# Reshaping a Minibinder for the DUF2018 Domain-Containing Protein

The target is the DUF2018 domain-containing protein from Sulfurospirillum.

Target sequence: MKDLFLNPYAIISGSMRLGDDMLHMDEDDFLVGTPQSKFFDVMFHANRTIVEDALLNCVERHVAMESILEELASKYDIDLEQEIMNFKYEKQDEMHHRKMDFFISTVGDVLTKNE

Starting minibinder: MKAMIRFLEEAIASTNDPEERDLFEALLRYVRKMAKEGGAEARRKAREALFYHLPRAKELLRRQ

Predicted structure:
């Protein structure tokens, strides 16, 4: 019978319950975390060296990308800060989905390194 | 990887909750990316990410 595939909601709702005594976490709070909150949970509880390496990789990528973009923006007479702000506030759905993708992939990398 | 992709596709089709849909779609994008990369490491990354975000799916998919 394929009732599970017709109603995956029932599968998900049962598994989202935490063992912690959270008074706001009742039967109606079936989603207790987001990719963002789960990303931070991993970062605060994973091995310190693994977390430091992940964060340093993000810092190094940011610095490199910013330097490259500043050079390109100067070459093409583009206001880089304005373009960043435009993206953040005019493409909020894309920002949301790209952040989710980043959080999910980073968690996958960190979790497999603890093995 | 086919089982994880099929599970997520059916979950997306069945959900009426936009937050659930966003999560399932993001997980599906990730699992498809790992399937394209291939190999045992990519499969482990996909399984770890999927089960961390959807622990209930672990019981349904642990025998694949």
């Amino acid at each position: 019978m394929k009732d599970l595939f017709l109603n995956p909601y029932a599968i998900i709702s049962g598994s989202m319950r935490l063992g912690d005594d959270m008074l706001h976490m009742d039967e109606d709070d079936f989603l207790v975390g987001t990719p963002q909150s789960k990303f931070f949970d991993v970062m605060f509880h994973a091995n310190r060296t693994i977390v430091e390496d992940a964060l340093l990789n993000c810092v190094e990528r940011h610095v490199a990308m910013e330097s490259i973009l500043e050079e390109l923006a100067s070459k093409y007479d583009i206001d880089l800060e304005q373009e960043i702000m435009n993206f953040k506030y005019e493409k909020q759905d894309e920002m949301h989905h790209r952040k989710m993708d980043f959080f999910i992939s980073t968690v996958g990398d960190v979790l497999t390194k603890n093995e | 990887m086919k089982a994880m992709i099929r599970f997520l596709e059916e979950a997306i089709a069945s959900t009426n909750d936009p937050e659930e849909r966003d999560l399932f779609e993001a997980l599906l994008r990730y699992v498809r990316k790992m399937a394209k990369e291939g190999g045992a490491e990519a499969r482990r990354k996909a399984r770890e990410a999927l089960f961390y975000h959807l622990p209930r799916a672990k019981e349904l998919l642990r025998r694949q």

Every structure and every outcome below is computed: the verdicts reflect how good an interface is predicted to be, and no experiment stands behind them.

## Helix 2, helix 1 and the start of helix 4

What happens when an acidic side chain on the binder's helix 2 grows slightly longer, through p.Asp22Glu? The predicted effect is neutral, and the starting design remains the template. Asp22 hydrogen-bonds to the target's His96 and rests against its Met100. Glu22 does both as well, although the modelled pose shifts. The two side chains carry the same charge and differ little in size, which probably explains why the change matters so little.

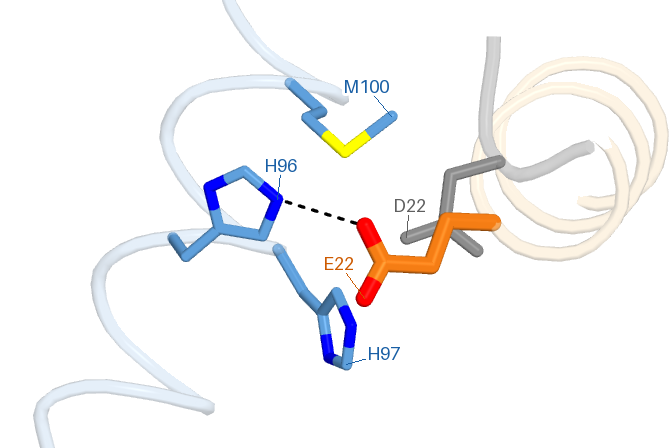
p.Asp22Glu on the binder, with the target's His96, His97 and Met100; the old side chain is gray, the new one orange and the target's residues blue. Dashes in these pictures mark polar contacts in a single prediction; some don't hold up in repeat predictions, and the text doesn't count them.

On helix 1, does a small polar residue do better or worse than a nonpolar one, as in p.Ser14Val? Neither, as far as the prediction can tell: the effect is neutral and the template is unchanged. Ser14 only grazes the target's Pro8. Val14 sits against the target's Tyr9 instead, and the binder's Phe7 picks up contact with Pro8 as the pose moves. This added nonpolar contact is perhaps too small, or too far out on the edge, to count for much.

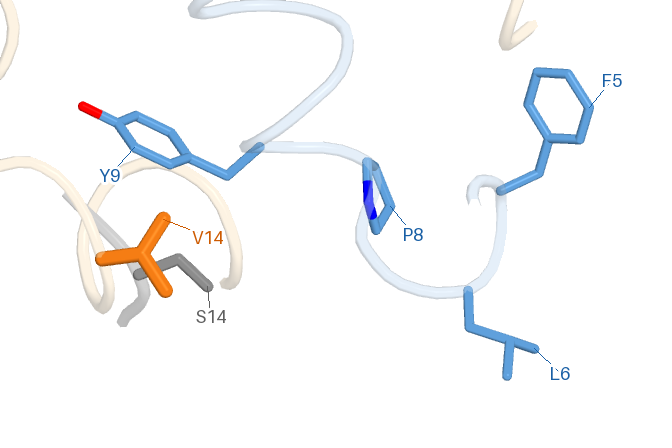
p.Ser14Val on the binder, with the target's Phe5, Leu6, Pro8 and Tyr9.

What does the binder's helix 4 make of p.Pro55Ile, near its beginning? Here the predicted effect is negative, so the template is kept. Pro55 has no lasting contact with the target in this design, and the model with Ile55 does not settle into a reliable pose. The contacts therefore do not explain the result.

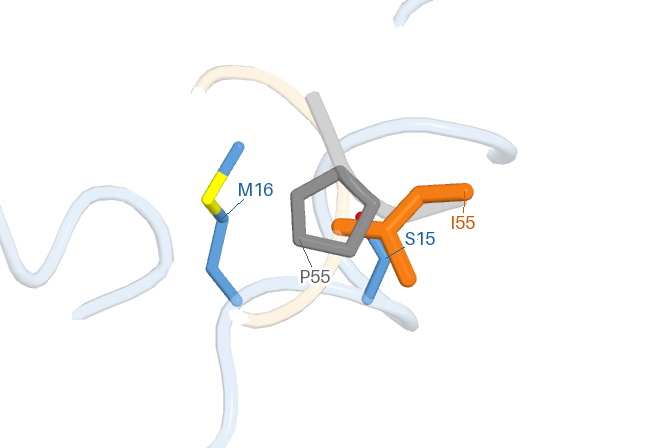
p.Pro55Ile on the binder, with the variant laid onto the earlier design's pose and the target's Ser15 and Met16 drawn.

## Around the target's Asp101 and Phe30

Can histidine stand in for arginine on helix 2, in p.Arg29His? The prediction says no: the effect is negative, and the template stays. Arg29 forms a salt bridge with the target's Asp101. With His29, no dependable pose emerges, so its new contacts cannot be read. A likely reason is charge, since arginine is reliably positive while histidine is mostly neutral at ordinary pH.

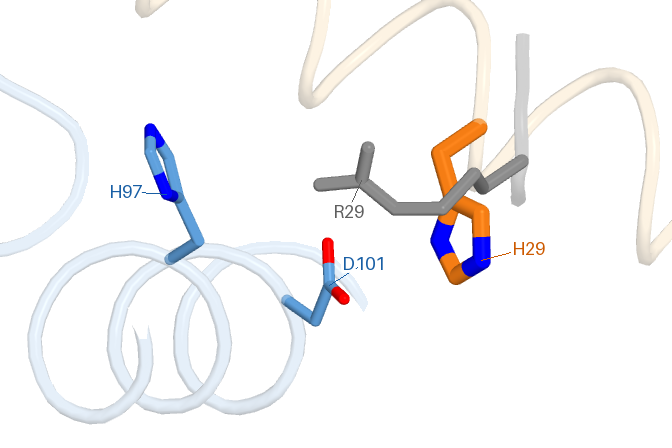
p.Arg29His on the binder, with the target's His97 and Asp101.

Back on helix 1, what if position 14 becomes acidic, through p.Ser14Glu? The predicted effect is neutral, and the template carries on. Ser14 has only its faint touch on the target's Pro8, and Glu14 finds no steady partner at all. The pose also shifts, and the binder's Glu20 loses its contact with the target's Phe30. Position 14 seems to lie too far from the main contacts for its side chain to weigh heavily.

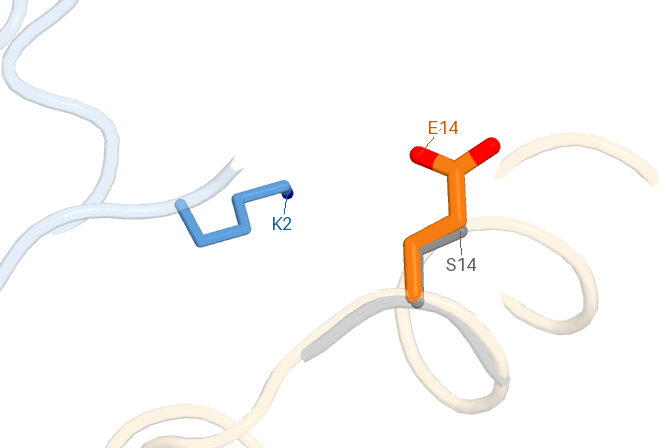
p.Ser14Glu on the binder, with the old binder laid onto the new pose and the target's Lys2 drawn.

Helix 2 also carries an acidic residue at position 20; what does reversing its charge do, in p.Glu20Arg? The predicted effect is positive, and this design becomes the new template. Glu20 lies against the target's Phe30, whereas Arg20 makes only a light contact with the target's Glu27 in a shifted pose. A positive charge may suit this acidic stretch of the target, but so slight a contact does not really account for the gain.

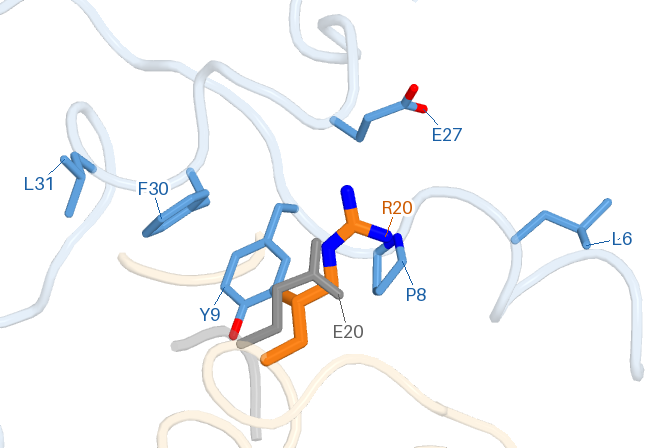
p.Glu20Arg on the binder, with the target's Leu6, Pro8, Tyr9, Glu27, Phe30 and Leu31.

## The target's C-terminal end and the outer face of helix 2

On the binder's helix 3, what follows when a charged side chain gives way to a neutral polar one, in p.Glu48Asn? The effect is predicted to be positive, and the template now carries Asn48 alongside Arg20. Glu48 rests on the target's Leu111 but places its negative charge close to the target's Glu115. Asn48 keeps the contact with Leu111 and adds hydrogen bonds to Thr112 and Glu115. Elsewhere, the binder's Leu23 reaches the target's Met100, Lys45 reaches Asp109, and Arg47 forms a salt bridge with Glu115. Relief from the repulsion between like charges is the likeliest reason for the improvement.

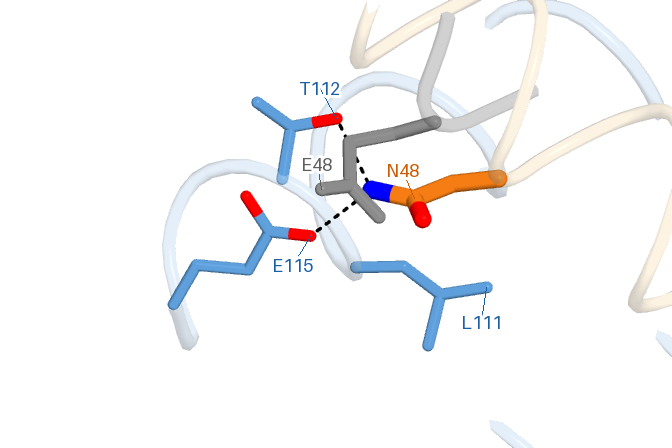
p.Glu48Asn on the binder, with the target's Leu111, Thr112 and Glu115.

With Asn48 in place, does the charge at position 20 still matter, as tested by p.Arg20Glu? The predicted effect is neutral, and the template keeps Arg20. In this template, Arg20 has a salt bridge with the target's Glu27 and a hydrogen bond to that residue's backbone. Glu20 gives up both and merely skims the target's Ile12. On helix 3, Lys45 loses its contact with Asp109, and Tyr52 loses hydrogen bonds to Lys38 and Asp41. So many losses with no predicted penalty suggest that the arginine's contacts here contribute little, and the contacts alone do not say why.

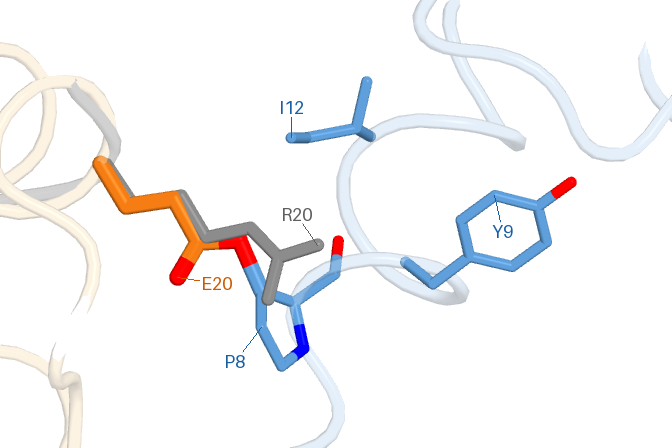
p.Arg20Glu on the binder, with the old binder laid onto the new pose and the target's Pro8, Tyr9 and Ile12 drawn.

What if position 29 keeps a polar side chain but gives up its charge, in p.Arg29Gln? The effect is predicted to be negative, and the template holds. The salt bridge from Arg29 to the target's Asp101 is replaced by a hydrogen bond from Gln29 to the same residue. The pose moves, and the binder's Asp22 and Leu23 both lose contact with the target's Met100. Since a polar link to Asp101 survives, the missing positive charge is the plausible cause, in line with the histidine result.

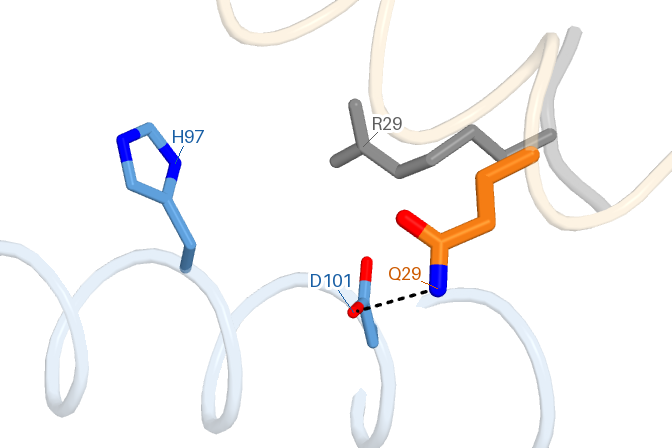
p.Arg29Gln on the binder, with the target's His97 and Asp101.

Does the start of helix 4 accept a negative charge, through p.Pro55Glu? The predicted effect is strongly negative, and the template is retained. Pro55 now lightly touches the target's Asp29, while the model with Glu55 yields no trustworthy pose. A second negative charge near Asp29 may add to the cost. It cannot be the whole story, because uncharged isoleucine is also predicted to be unfavorable here.

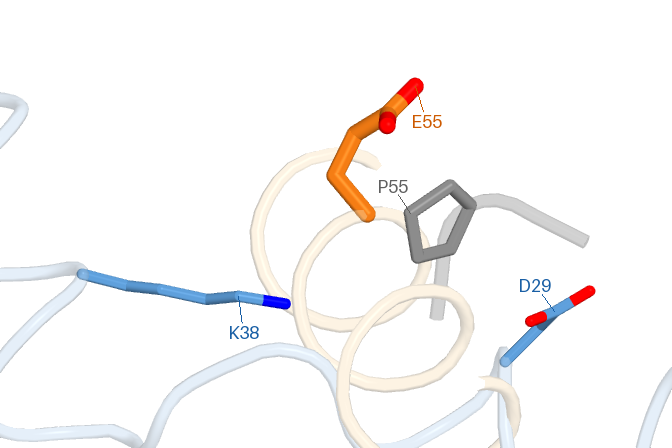
p.Pro55Glu on the binder, with the variant laid onto the earlier design's pose and the target's Asp29 and Lys38 drawn.

## The target's Ile104, Thr112 and Ser13

On helix 2, what happens when an aromatic residue is exchanged for a long charged one, in p.Tyr30Arg? The predicted effect is strongly negative, so the template does not change. Tyr30 lies against the target's Ile104 and Ser105. Arg30 still touches both and even gains a hydrogen bond to Ser105. Yet the pose shifts, and the binder's Leu23 and His53 lose their contacts with the target's Met100 and Val107. Losing the aromatic ring at a partly nonpolar site may be what hurts, and the extra hydrogen bond does not make up for it.

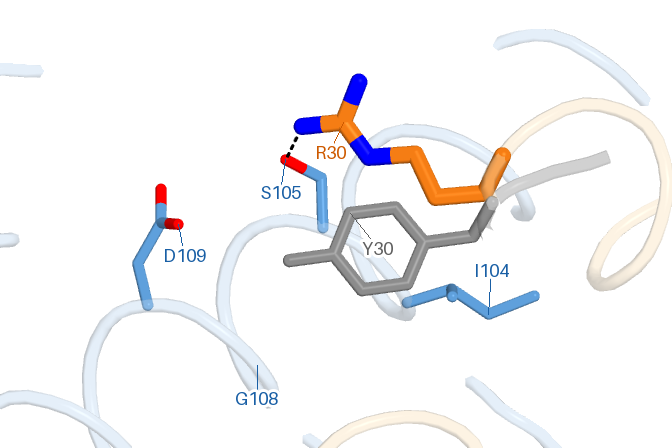
p.Tyr30Arg on the binder, with the target's Ile104, Ser105, Gly108 and Asp109.

Is there room at position 48 on helix 3 for a large aromatic side chain, as in p.Asn48Trp? There seems to be, since the predicted effect is neutral, but the template keeps Asn48. Asn48 touches the target's Leu111 and hydrogen-bonds to Thr112 and Glu115. Trp48 spreads across all three residues and keeps the hydrogen bond to Glu115. In exchange, the binder's Leu23 loses Met100 and Arg47 loses its salt bridge with Glu115. Broader contact in one place may be offset by what is lost in others.

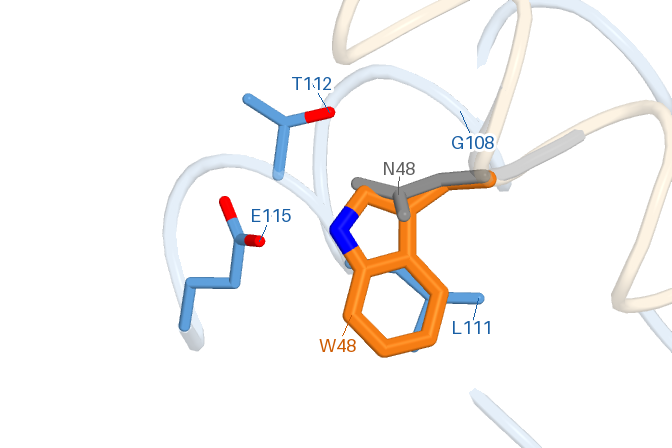
p.Asn48Trp on the binder, with the old binder laid onto the new pose and the target's Gly108, Leu111, Thr112 and Glu115 drawn.

How does a shorter acid fare at position 20 of helix 2, in p.Arg20Asp? The predicted effect is again neutral, and Arg20 remains in the template. The arginine's salt bridge and backbone hydrogen bond to the target's Glu27 disappear, and Asp20 hydrogen-bonds to the target's Ser13 instead. Lys45 and Tyr52 also lose contacts with the target's Asp109 and Asp41. The new bond may repay part of the loss, but the glutamate variant comes out level without one, so the contacts leave this result unexplained.

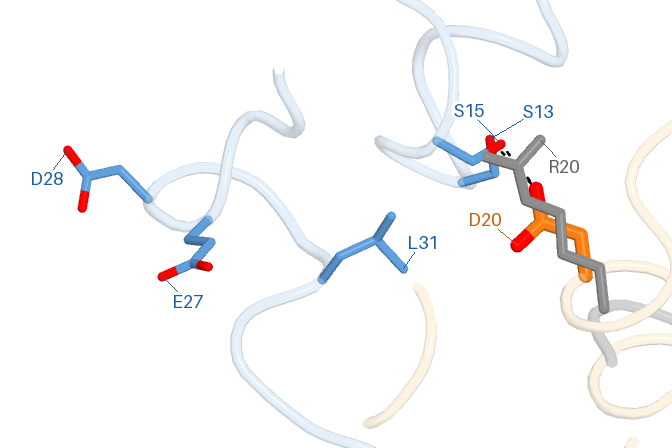
p.Arg20Asp on the binder, with the target's Ser13, Ser15, Glu27, Asp28 and Leu31.

## From the target's Asp109 to its Pro35

What does reversing the charge on helix 3 do, in p.Lys45Asp? The effect is predicted to be strongly negative, and the template is left alone. Lys45 forms a salt bridge with the target's Asp109 and also rests against Thr112. With Asp45, the model finds no pose worth trusting. Placing a negative charge where a positive one faced Asp109 would turn attraction into repulsion, which is the probable reason.

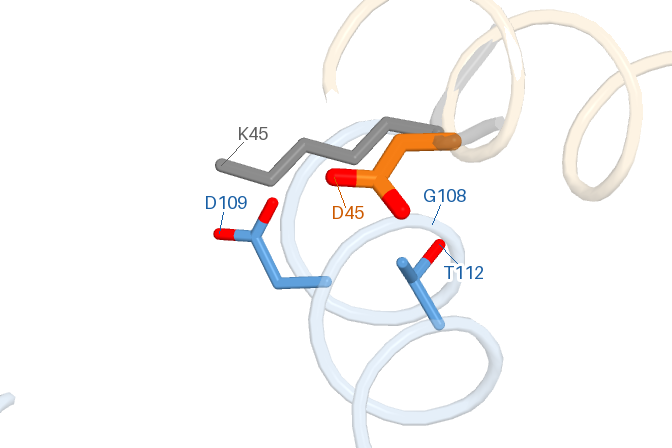
p.Lys45Asp on the binder, with the variant laid onto the earlier design's pose and the target's Gly108, Asp109 and Thr112 drawn.

Could a nonpolar ring replace the charge at position 29 of helix 2, in p.Arg29Phe? The predicted effect is strongly negative, and the template keeps its arginine. Arg29 has its salt bridge with the target's Asp101, and the model with Phe29 offers no reliable pose. Phenylalanine can neither pair with Asp101 nor hydrogen-bond to it through its side chain, which fits with this being a heavier predicted loss than glutamine's.

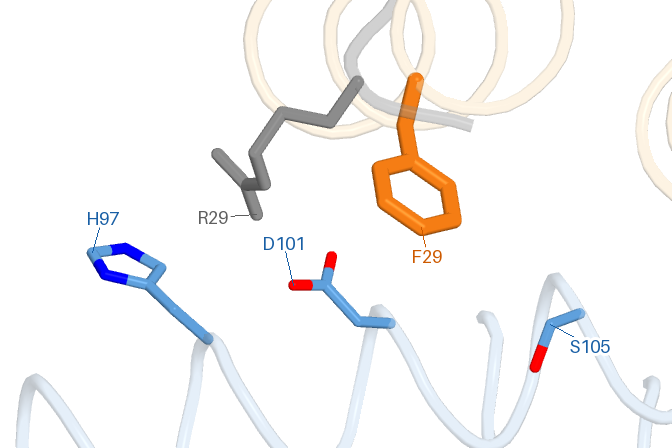
p.Arg29Phe on the binder, with the variant laid onto the earlier design's pose and the target's His97, Asp101 and Ser105 drawn.

On helix 3, what does trading one ring for a less polar one bring, in p.His53Phe? The predicted effect is positive, and Phe53 joins the template. His53 sits against the target's Pro35, Ile104 and Val107, and its backbone hydrogen-bonds to Lys38. Phe53 keeps all of this and adds contact with Lys38 and Phe103. The binder's Leu54 now meets the target's Asp29, and Arg56 forms a salt bridge with Asp28. Some contacts of Lys45, Asn48 and Tyr52 are lost in the shifted pose. A fully nonpolar ring probably suits this largely nonpolar pocket better than histidine does.

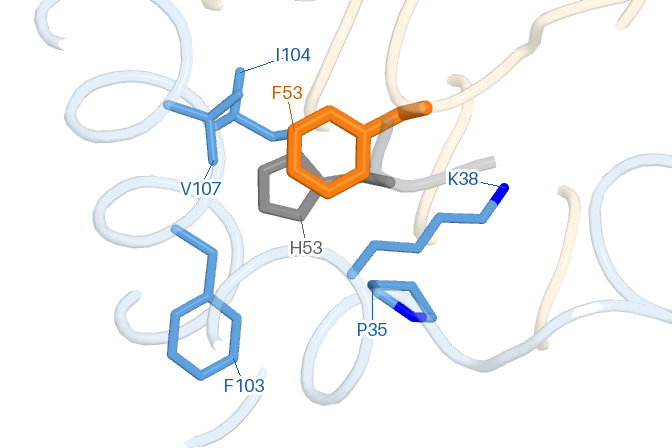
p.His53Phe on the binder, with the target's Pro35, Lys38, Phe103, Ile104 and Val107.

## Ile104 once more, and the edge near Met22

Will a smaller, more polar ring serve on helix 2, in p.Tyr30His? The predicted effect is neutral, and the template keeps Tyr30. Tyrosine and histidine both rest against the target's Ile104 and Ser105. The binder's Phe7 and Lys45 also gain contacts with the target's Met22 and Asp109. Both side chains are aromatic, which may be why this swap is tolerated when arginine is not.

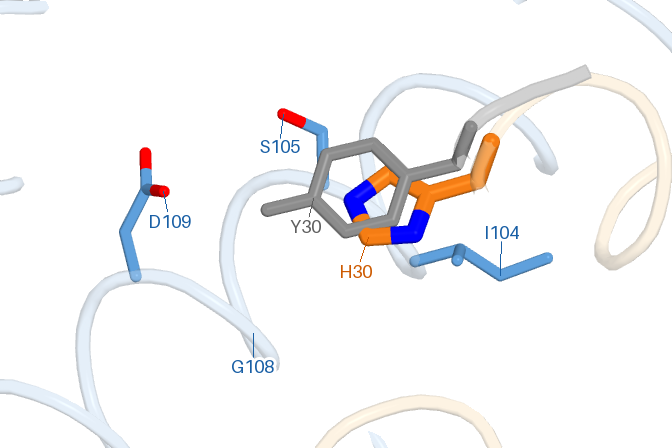
p.Tyr30His on the binder, with the target's Ile104, Ser105, Gly108 and Asp109.

Does p.Ser14Glu on helix 1 behave differently now that the template has changed around it? It does not: the predicted effect is neutral, and the template stands. Ser14 has no steady contact here, while Glu14 lightly meets the target's Met22 and Leu23, and the binder's Phe7 comes to rest on Met22. These contacts are probably too slight to matter.

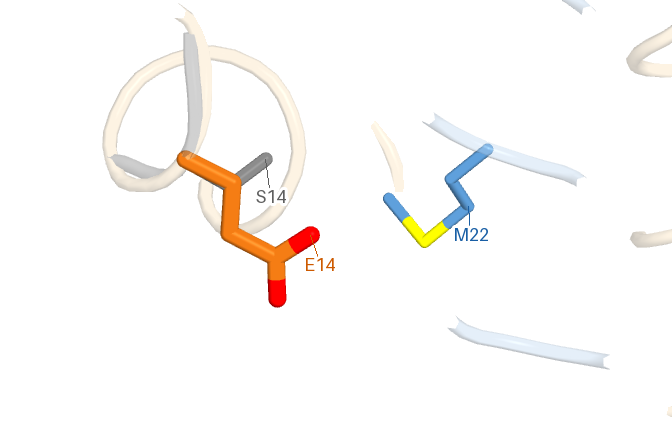
p.Ser14Glu on the binder, with the old binder laid onto the new pose and the target's Met22 drawn.

The best design overall therefore carries p.Glu20Arg, p.Glu48Asn and p.His53Phe. Its predicted improvement over the starting design is large, and its modelled interface is a confident one.

Final minibinder: MKAMIRFLEEAIASTNDPERRDLFEALLRYVRKMAKEGGAEARRKARNALFYFLPRAKELLRRQ

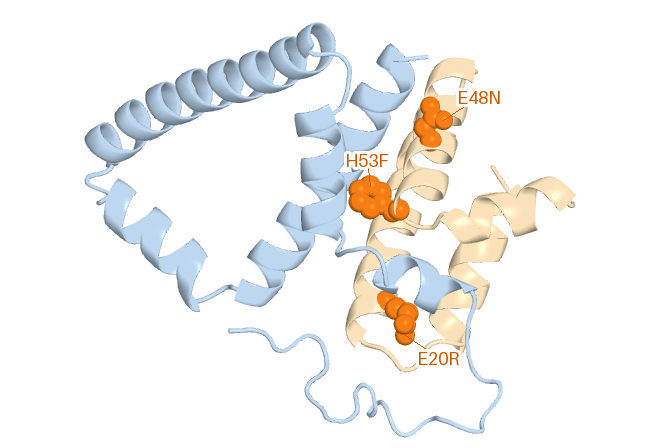
The whole final complex, with the target in pale blue, the binder in pale orange, and the side chains that differ from the starting design as orange spheres.

## What this target wants from a binder

The clearest preference is for positive charge facing the target's acidic residues. At binder position 29, opposite Asp101, the predictions favor arginine over histidine, glutamine and phenylalanine, and a hydrogen bond alone does not replace the charge. At position 45, opposite Asp109, they favor lysine and strongly disfavor aspartate.

The second preference is for rings over the target's nonpolar surface. Phenylalanine is favored at position 53, among Pro35, Phe103, Ile104 and Val107. At position 30, beside Ile104, tyrosine and histidine are predicted to be equivalent, while arginine is strongly disfavored.

Near the target's Glu115, the predictions favor a neutral side chain at position 48. Asparagine improves on glutamate, and tryptophan performs about as well as asparagine. At position 55, proline is favored over isoleucine and especially over glutamate, though the reason remains unclear.

Other positions are more forgiving. Position 14 accepts serine, valine or glutamate, and position 22 accepts either acid. Position 20 calls for caution: arginine helps in the starting design, yet returning to an acid after p.Glu48Asn costs nothing in the predictions, so its benefit may depend on the rest of the binder. Leu23, Leu27, Arg44 and Tyr52 also touch the target in the final model, but none was varied, so their importance is untested even by computation.